Mutating a minibinder against an HPr family phosphocarrier protein

The target is an HPr family phosphocarrier protein from Eubacteriales: MLTKQLDIMAPYRPLPISYLIQTARDFSCTILIQSVSTTIDVKDYDAMQKDFEPDGKRLIFYLSGCDEREAERKISRIFQV

The starting binder is: SEKEAQKKILKIEKELEKIFKKHGIKIEKKGKGPNYFLGDYLFLVMKFYGVESLKELLELVEEKGPKEIFEEFIKKIQ

A model of the two together, with the target as the first chain:
Amino acid sequence: MLTKQLDIMAPYRPLPISYLIQTARDFSCTILIQSVSTTIDVKDYDAMQKDFEPDGKRLIFYLSGCDEREAERKISRIFQV
Amino acid sequence: SEKEAQKKILKIEKELEKIFKKHGIKIEKKGKGPNYFLGDYLFLVMKFYGVESLKELLELVEEKGPKEIFEEFIKKIQ
């Protein structure tokens, strides 16, 4: 299992929910993101749209599966500046 | 630096919002928290131009200007 922490540019910044979901769905590993009240499956469109709420200036992902390294690299690259 | 890149990203988001308003495209809140709609469009622009990172997007916008980049994208989604 990998834990990946990404700094976002500002609290409450618009996030690429649809793009992130589509990216996560390319991988077989379980991908969770830390929300304020619970962890959310990044591949679950309804949960991400309704319940995901970043806390502060960070995104925290939990990845577990055979392609977890590739998933981590792809997700990290999206936010690279 | 990362802080400078962050400021540039905020600027291009404001430009995108201006251009959307100019074309009569409403920006609506989806879900809880901040305006996720605008963020989704920024990353859809990345997909449209075939760039894989915000760094590459910033470089593209600096080369061609935000008006050309976002106007061409808007033509495709309409």

Nothing here is tested in an assay; all structures and all effects on binding are computed.

The first step changes the binder from G to K at position 33, G to S at position 39 and L to Q at position 54. With these in place, the target is predicted to be engaged less well than by the starting design, our first incumbent. The mutations lie in a loop, helix 2 and helix 3, respectively. Neither design docks reliably, so contacts cannot explain the difference.

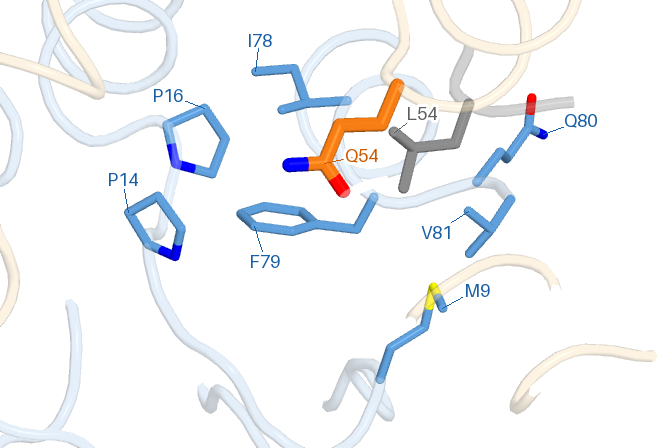
L to Q at binder position 54 near target P14, Q80 and V81, with the old side chain gray, the new one orange and target residues blue. Here and below, any dashes link polar atoms that lie close in one sampled model; only those that persist from model to model count as bonds in the text.

Next come P to S at position 34 and L to A at position 54, and the predicted binding is weaker than the incumbent's. Serine generally loosens a loop and alanine offers less hydrophobic surface, but the placement remains too uncertain to blame either.

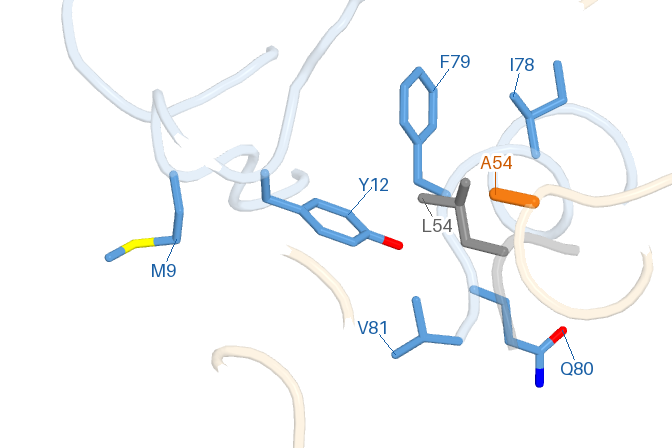
L to A at binder position 54, with target I78, F79 and V81.

Under L to Q at position 54 alone, predicted affinity goes down. This isolates the polar replacement as unfavorable in the starting sequence, although there is no trustworthy pose to show why.

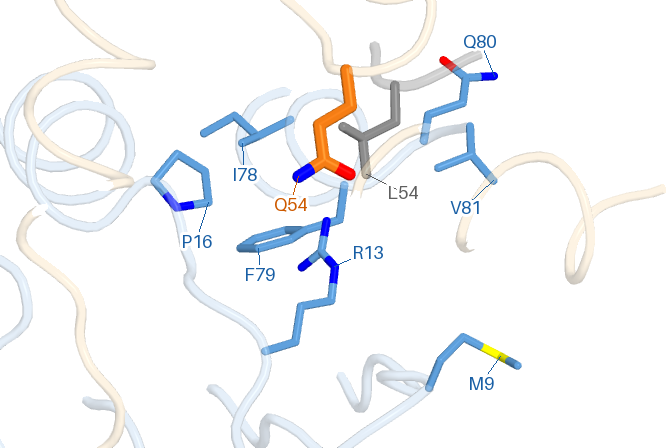
L to Q at binder position 54, with target R13, Q80 and V81.

If you make K to E at position 11 and L to P at position 38, predicted binding stays about the same. These reverse a charge in helix 1 and put a helix breaker into helix 2. With the docking still unresolved, the tie says little about tolerance.

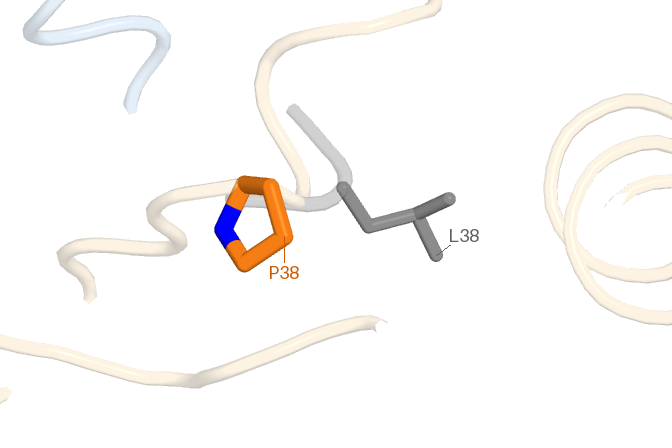
L to P at binder position 38, with the old binder overlaid on the new pose and no target residue near enough to draw.

Combining Q to I at position 6, G to F at position 39 and L to F at position 54 pushes predicted binding downward. Extra hydrophobic bulk across the three helices does not produce a dependable pose.

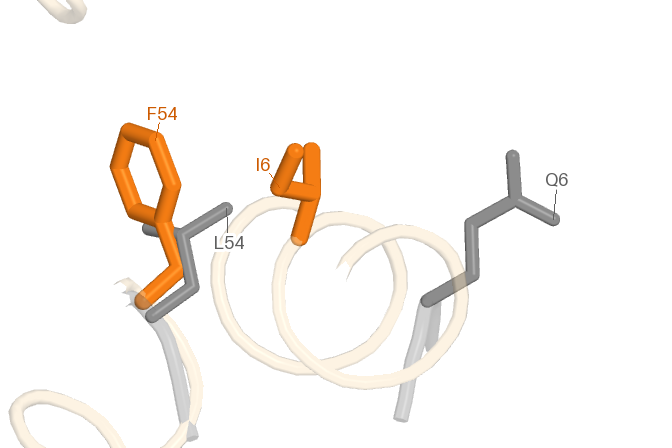
L to F at binder position 54 and Q to I at position 6, with the old binder overlaid on the new pose and no target residue in range.

With E to D at position 2 and S to A at position 53, modelled engagement is worse than the incumbent's. One shortens an acid in helix 1 and the other removes a loop hydroxyl. Again, no reliable contacts account for the result.

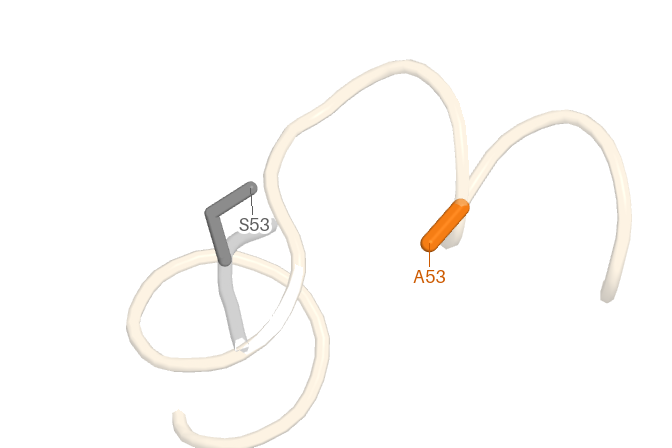
S to A at binder position 53, with the old binder overlaid on the new pose and no target residue nearby.

For Q to S at position 6 and G to S at position 39, the prediction is improved binding, and this design becomes the incumbent. A credible pose now appears. Binder S6 touches target P11 and hydrogen bonds to the backbone of target Y12. Binder S39 lies against target P14, L15 and P16, hydrogen bonding to the L15 backbone. Small hydroxyl side chains plausibly suit this proline-rich loop because they can approach its exposed backbone, though the two mutations share the credit.

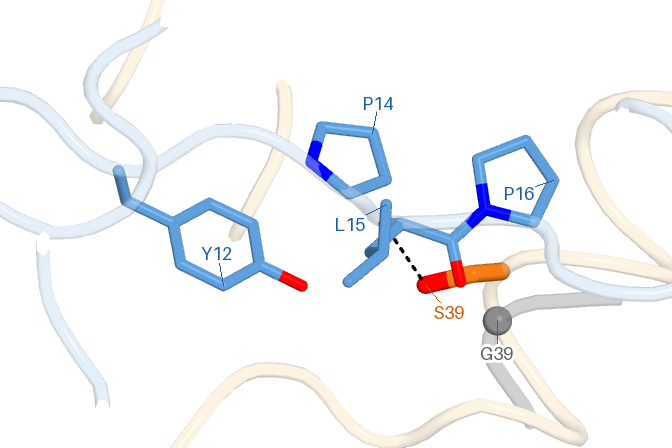
G to S at binder position 39, with target P14, L15 and P16.

Under F to S at position 37, K to D at position 47 and L to Q at position 54, predicted affinity goes up, and all three are kept. The pose shifts. Binder K47 only rested against target Y19, whereas D47 also hydrogen bonds to it. Binder Q54 gives up the leucine's contacts with target P14 and F79, stays against V81, and hydrogen bonds to target R13 and the Q80 backbone. Binder L10 and E13 also reach target R13, the latter through a salt bridge. Position 37 makes no lasting contact either way.

These polar pairings may explain the gain. Notice that Q54 was unfavorable alone in the starting sequence, so its value may depend on the surrounding mutations and pose.

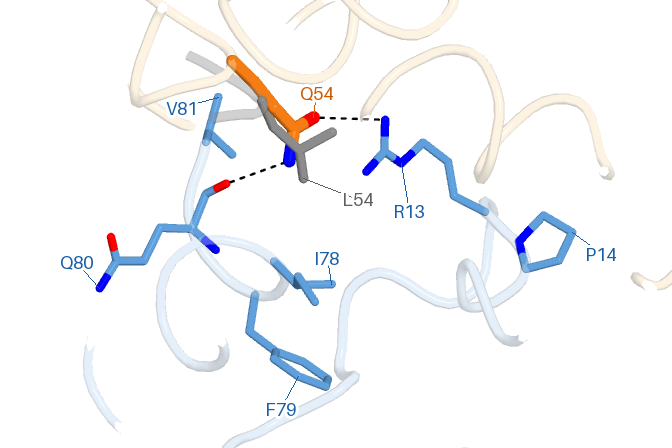
L to Q at binder position 54, with target R13, Q80 and V81.

If you now make L to E at position 10, K to E at position 11 and L to W at position 44, predicted binding stays roughly put, and the incumbent remains. Binder W44 extends the leucine's contact with target Y19 to S18 and Q22. However, binder positions 10 and 13 both lose target R13, while position 11 stays out of contact. Gains and losses may cancel.

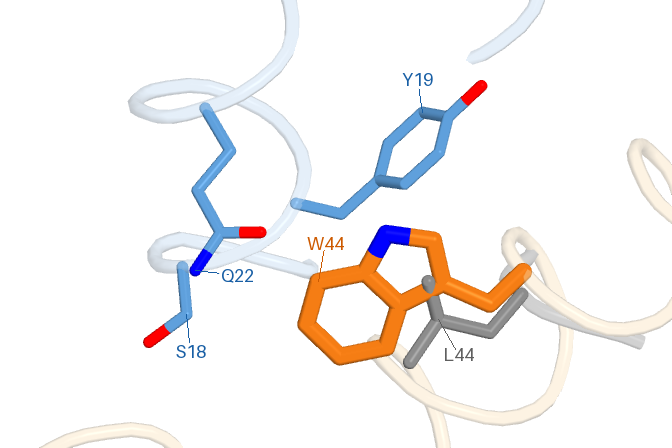
L to W at binder position 44, with target S18, Y19 and Q22.

Making S to L at position 6, I to L at position 12 and S to R at position 39 pushes predicted binding upward, giving a new incumbent. Binder position 6 moves from target Y12 to P11, and position 12 has no stable contact before or after. Binder R39 keeps the contact with target P16 and trades a hydrogen bond to the target's P14 backbone for one to its V81 backbone. It also brings a positive charge close to target R13, so the overall gain may conceal a cost.

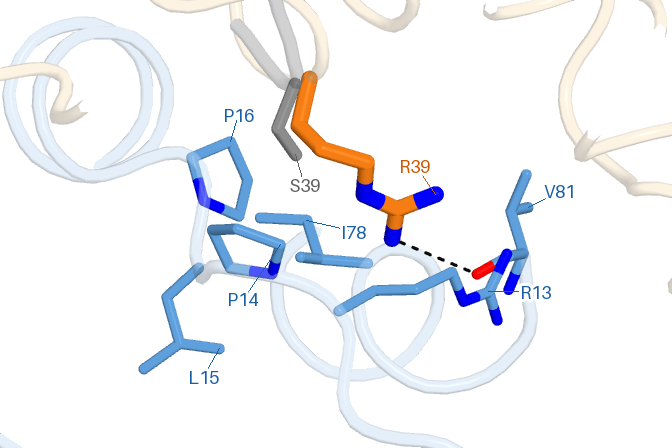
S to R at binder position 39, with target R13, P16 and V81.

With R to S at position 39 as the only mutation, the target is predicted to be engaged better than by the incumbent, and the serine is carried forward. Binder S39 simply sits against target P16, and binder Q54 hydrogen bonds to target R13. Removing the repulsion between arginines is a likely reason. The reversal also shows that the previous gain came from L6 and L12, separately or together, although their contacts do not explain it.

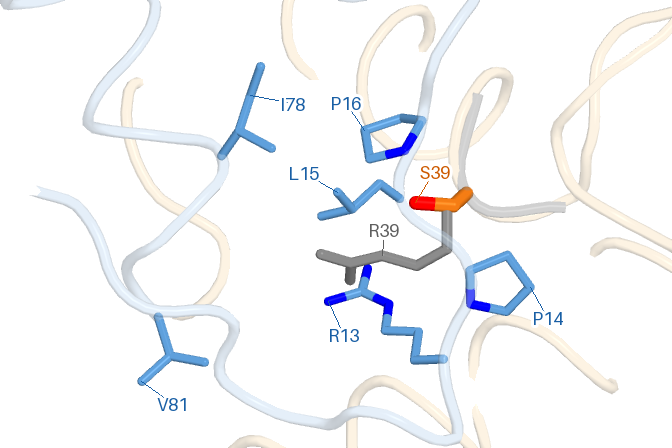
R to S at binder position 39, with target R13, P14 and P16.

For L to M at position 44, M to G at position 46 and Q to R at position 54, the prediction is much weaker binding. Binder R54 replaces a hydrogen bond to target R13 with a like charge beside it. Binder M44 only grazes target Y19, which the leucine lay against, and G46 loses a faint contact with target R77. Repulsion, poorer packing and a glycine destabilizing helix 2 could all contribute.

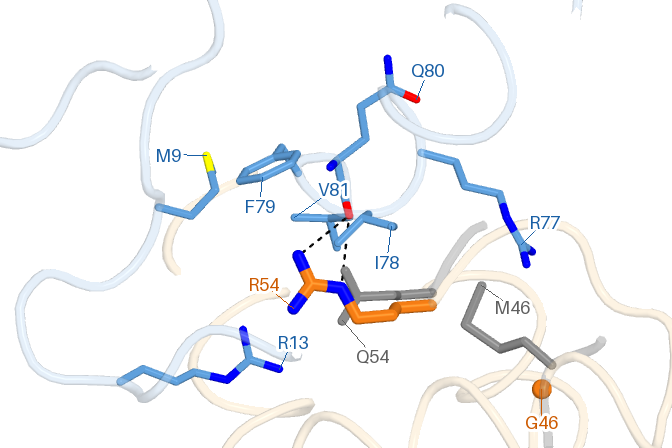
Q to R at binder position 54 and M to G at position 46, with target R13, R77 and V81.

Under E to I at position 13 and E to L at position 52, predicted affinity falls sharply. Binder I13 touches target Y12 but cannot keep the salt bridge with target R13. Binder L52 makes fuller contact with target R77 than the glutamate did, while binder K32 loses its salt bridge to target E53. Hydrophobic contact seems a poor substitute for acids near these arginines.

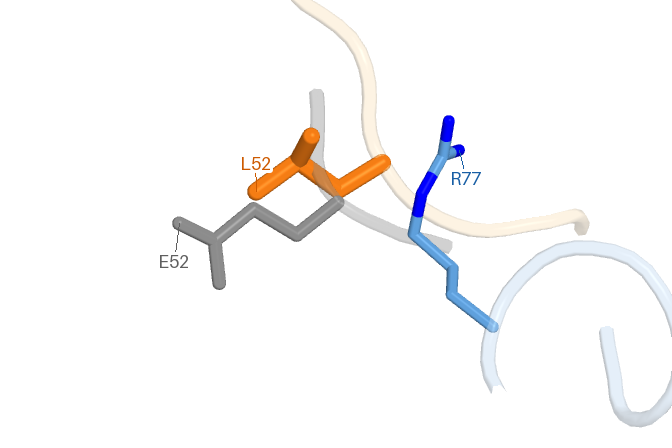
E to L at binder position 52, with target R77.

If you make L to E at position 10, L to F at position 44 and Q to P at position 54, predicted binding goes down. Binder F44 reaches target Q22 as well as Y19, but E10 loses the leucine's contacts with target Y12 and R13. Binder P54 touches target Y12 and V81 without the glutamine's hydrogen bonds, and the salt bridge from binder E13 disappears. A looser hold around target R13 is a plausible cause.

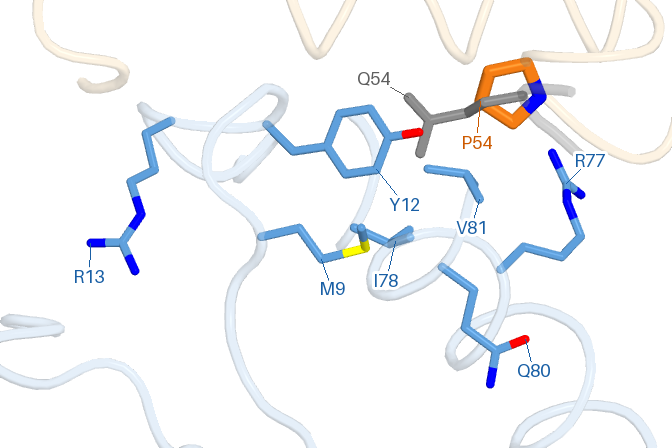
Q to P at binder position 54, with target Y12, R13, Q80 and V81.

Together, A to Y at position 5, G to A at position 31 and K to R at position 55 push predicted binding far downward. Binder Y5 touches target V81 just as alanine did, and position 31 still only brushes the target. Binder R55 loses both the lysine's packing and its backbone hydrogen bond with target V81. Although K to R looks conservative, losing this anchor may matter; the other mutations could also contribute.

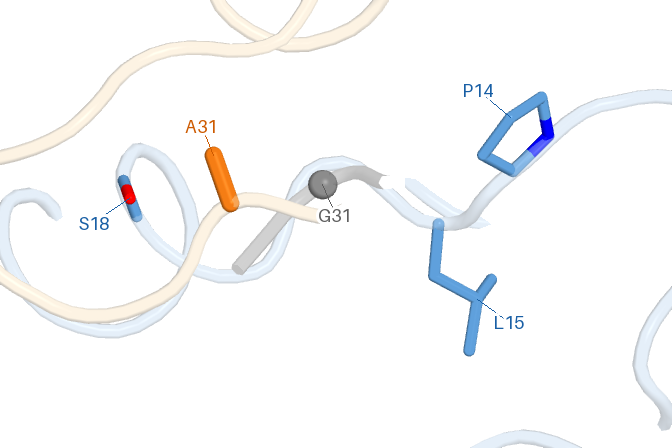
G to A at binder position 31, with target P14, L15 and S18.

With K to I at position 30, P to W at position 34 and F to W at position 43, modelled engagement is worse than the incumbent's. Binder I30 loses a slight contact with target P14. Binder W34 spreads over target S18, I21, Q22, R25 and Y45, where proline only skimmed Y45, and binder W43 adds target R77 to the phenylalanine's P16, Y19 and I78. Yet binder L10 and E13 lose their hold on target R13. The larger rings may gain surface at the expense of the fit elsewhere.

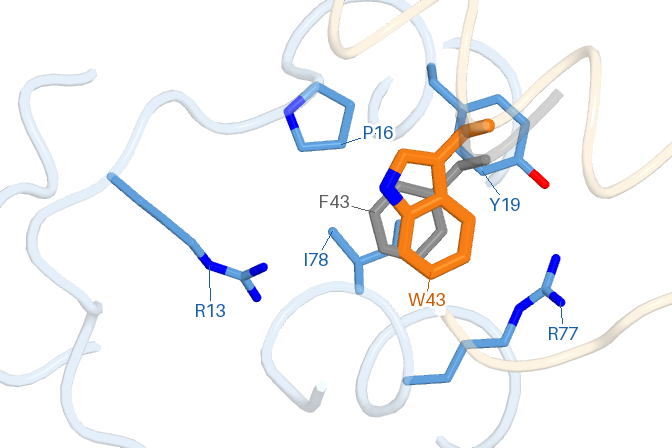
F to W at binder position 43, with target P16, Y19, R77 and I78.

For E to T at position 13, K to L at position 32 and G to A at position 33, the prediction is far weaker binding. Binder T13 loses the salt bridge to target R13. Binder L32 touches target I17 and Q49 but gives up the lysine's salt bridge to target E53 and its hydrogen bonds to the Q49 and F52 backbones. Binder A33 meets target Y45 and switches its backbone hydrogen bond from target Q49 to S18. The new contacts apparently cannot replace the charge pairs.

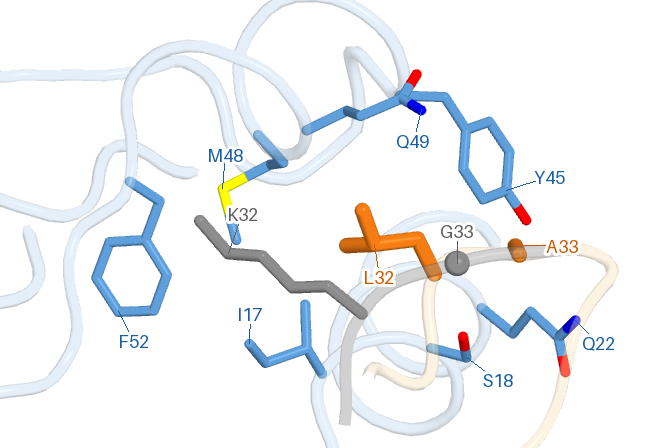
K to L at binder position 32 and G to A at position 33, with target I17, S18, Y45 and Q49.

The best design is the incumbent obtained with R to S at position 39: SEKEALKKILKLEKELEKIFKKHGIKIEKKGKGPNYSLSDYLFLVMDFYGVESQKELLELVEEKGPKEIFEEFIKKIQ

It differs from the start at binder L6, L12, S37, S39, D47 and Q54, has a confidently modelled interface, and is predicted to bind far better.

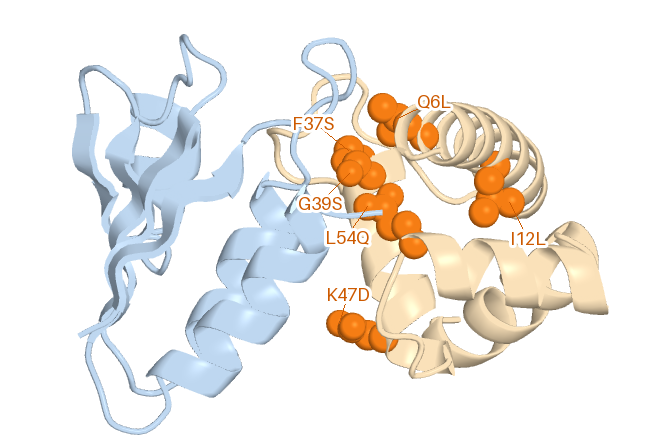
The final complex, with the target pale blue, the binder pale orange and side chains that differ from the start as orange spheres.

The predictions favor a binder whose helix 2 covers target P16 to Y19. This means a small serine at position 39, hydrophobic F43 and L44 against target Y19, and an aspartate at position 40 that hydrogen bonds to the target backbone from I17 to Y19. Binder D47 bonds to target Y19 and pairs with target K74 and R77, while binder Y36 hydrogen bonds to target Q22. Some of these roles rest on the modelled structure alone, since positions 36 and 40 were never varied.

Around this center, the predictions favor hydrophobic L10, acidic E13 and neutral, polar Q54 facing target R13, basic K32 facing target E53, and K55 holding target V81. They disfavor arginine near target R13, most clearly at binder position 39. Designs that trade salt bridges for hydrophobic contacts also fare worse, and larger aromatic rings bring no net predicted gain in the combinations tried.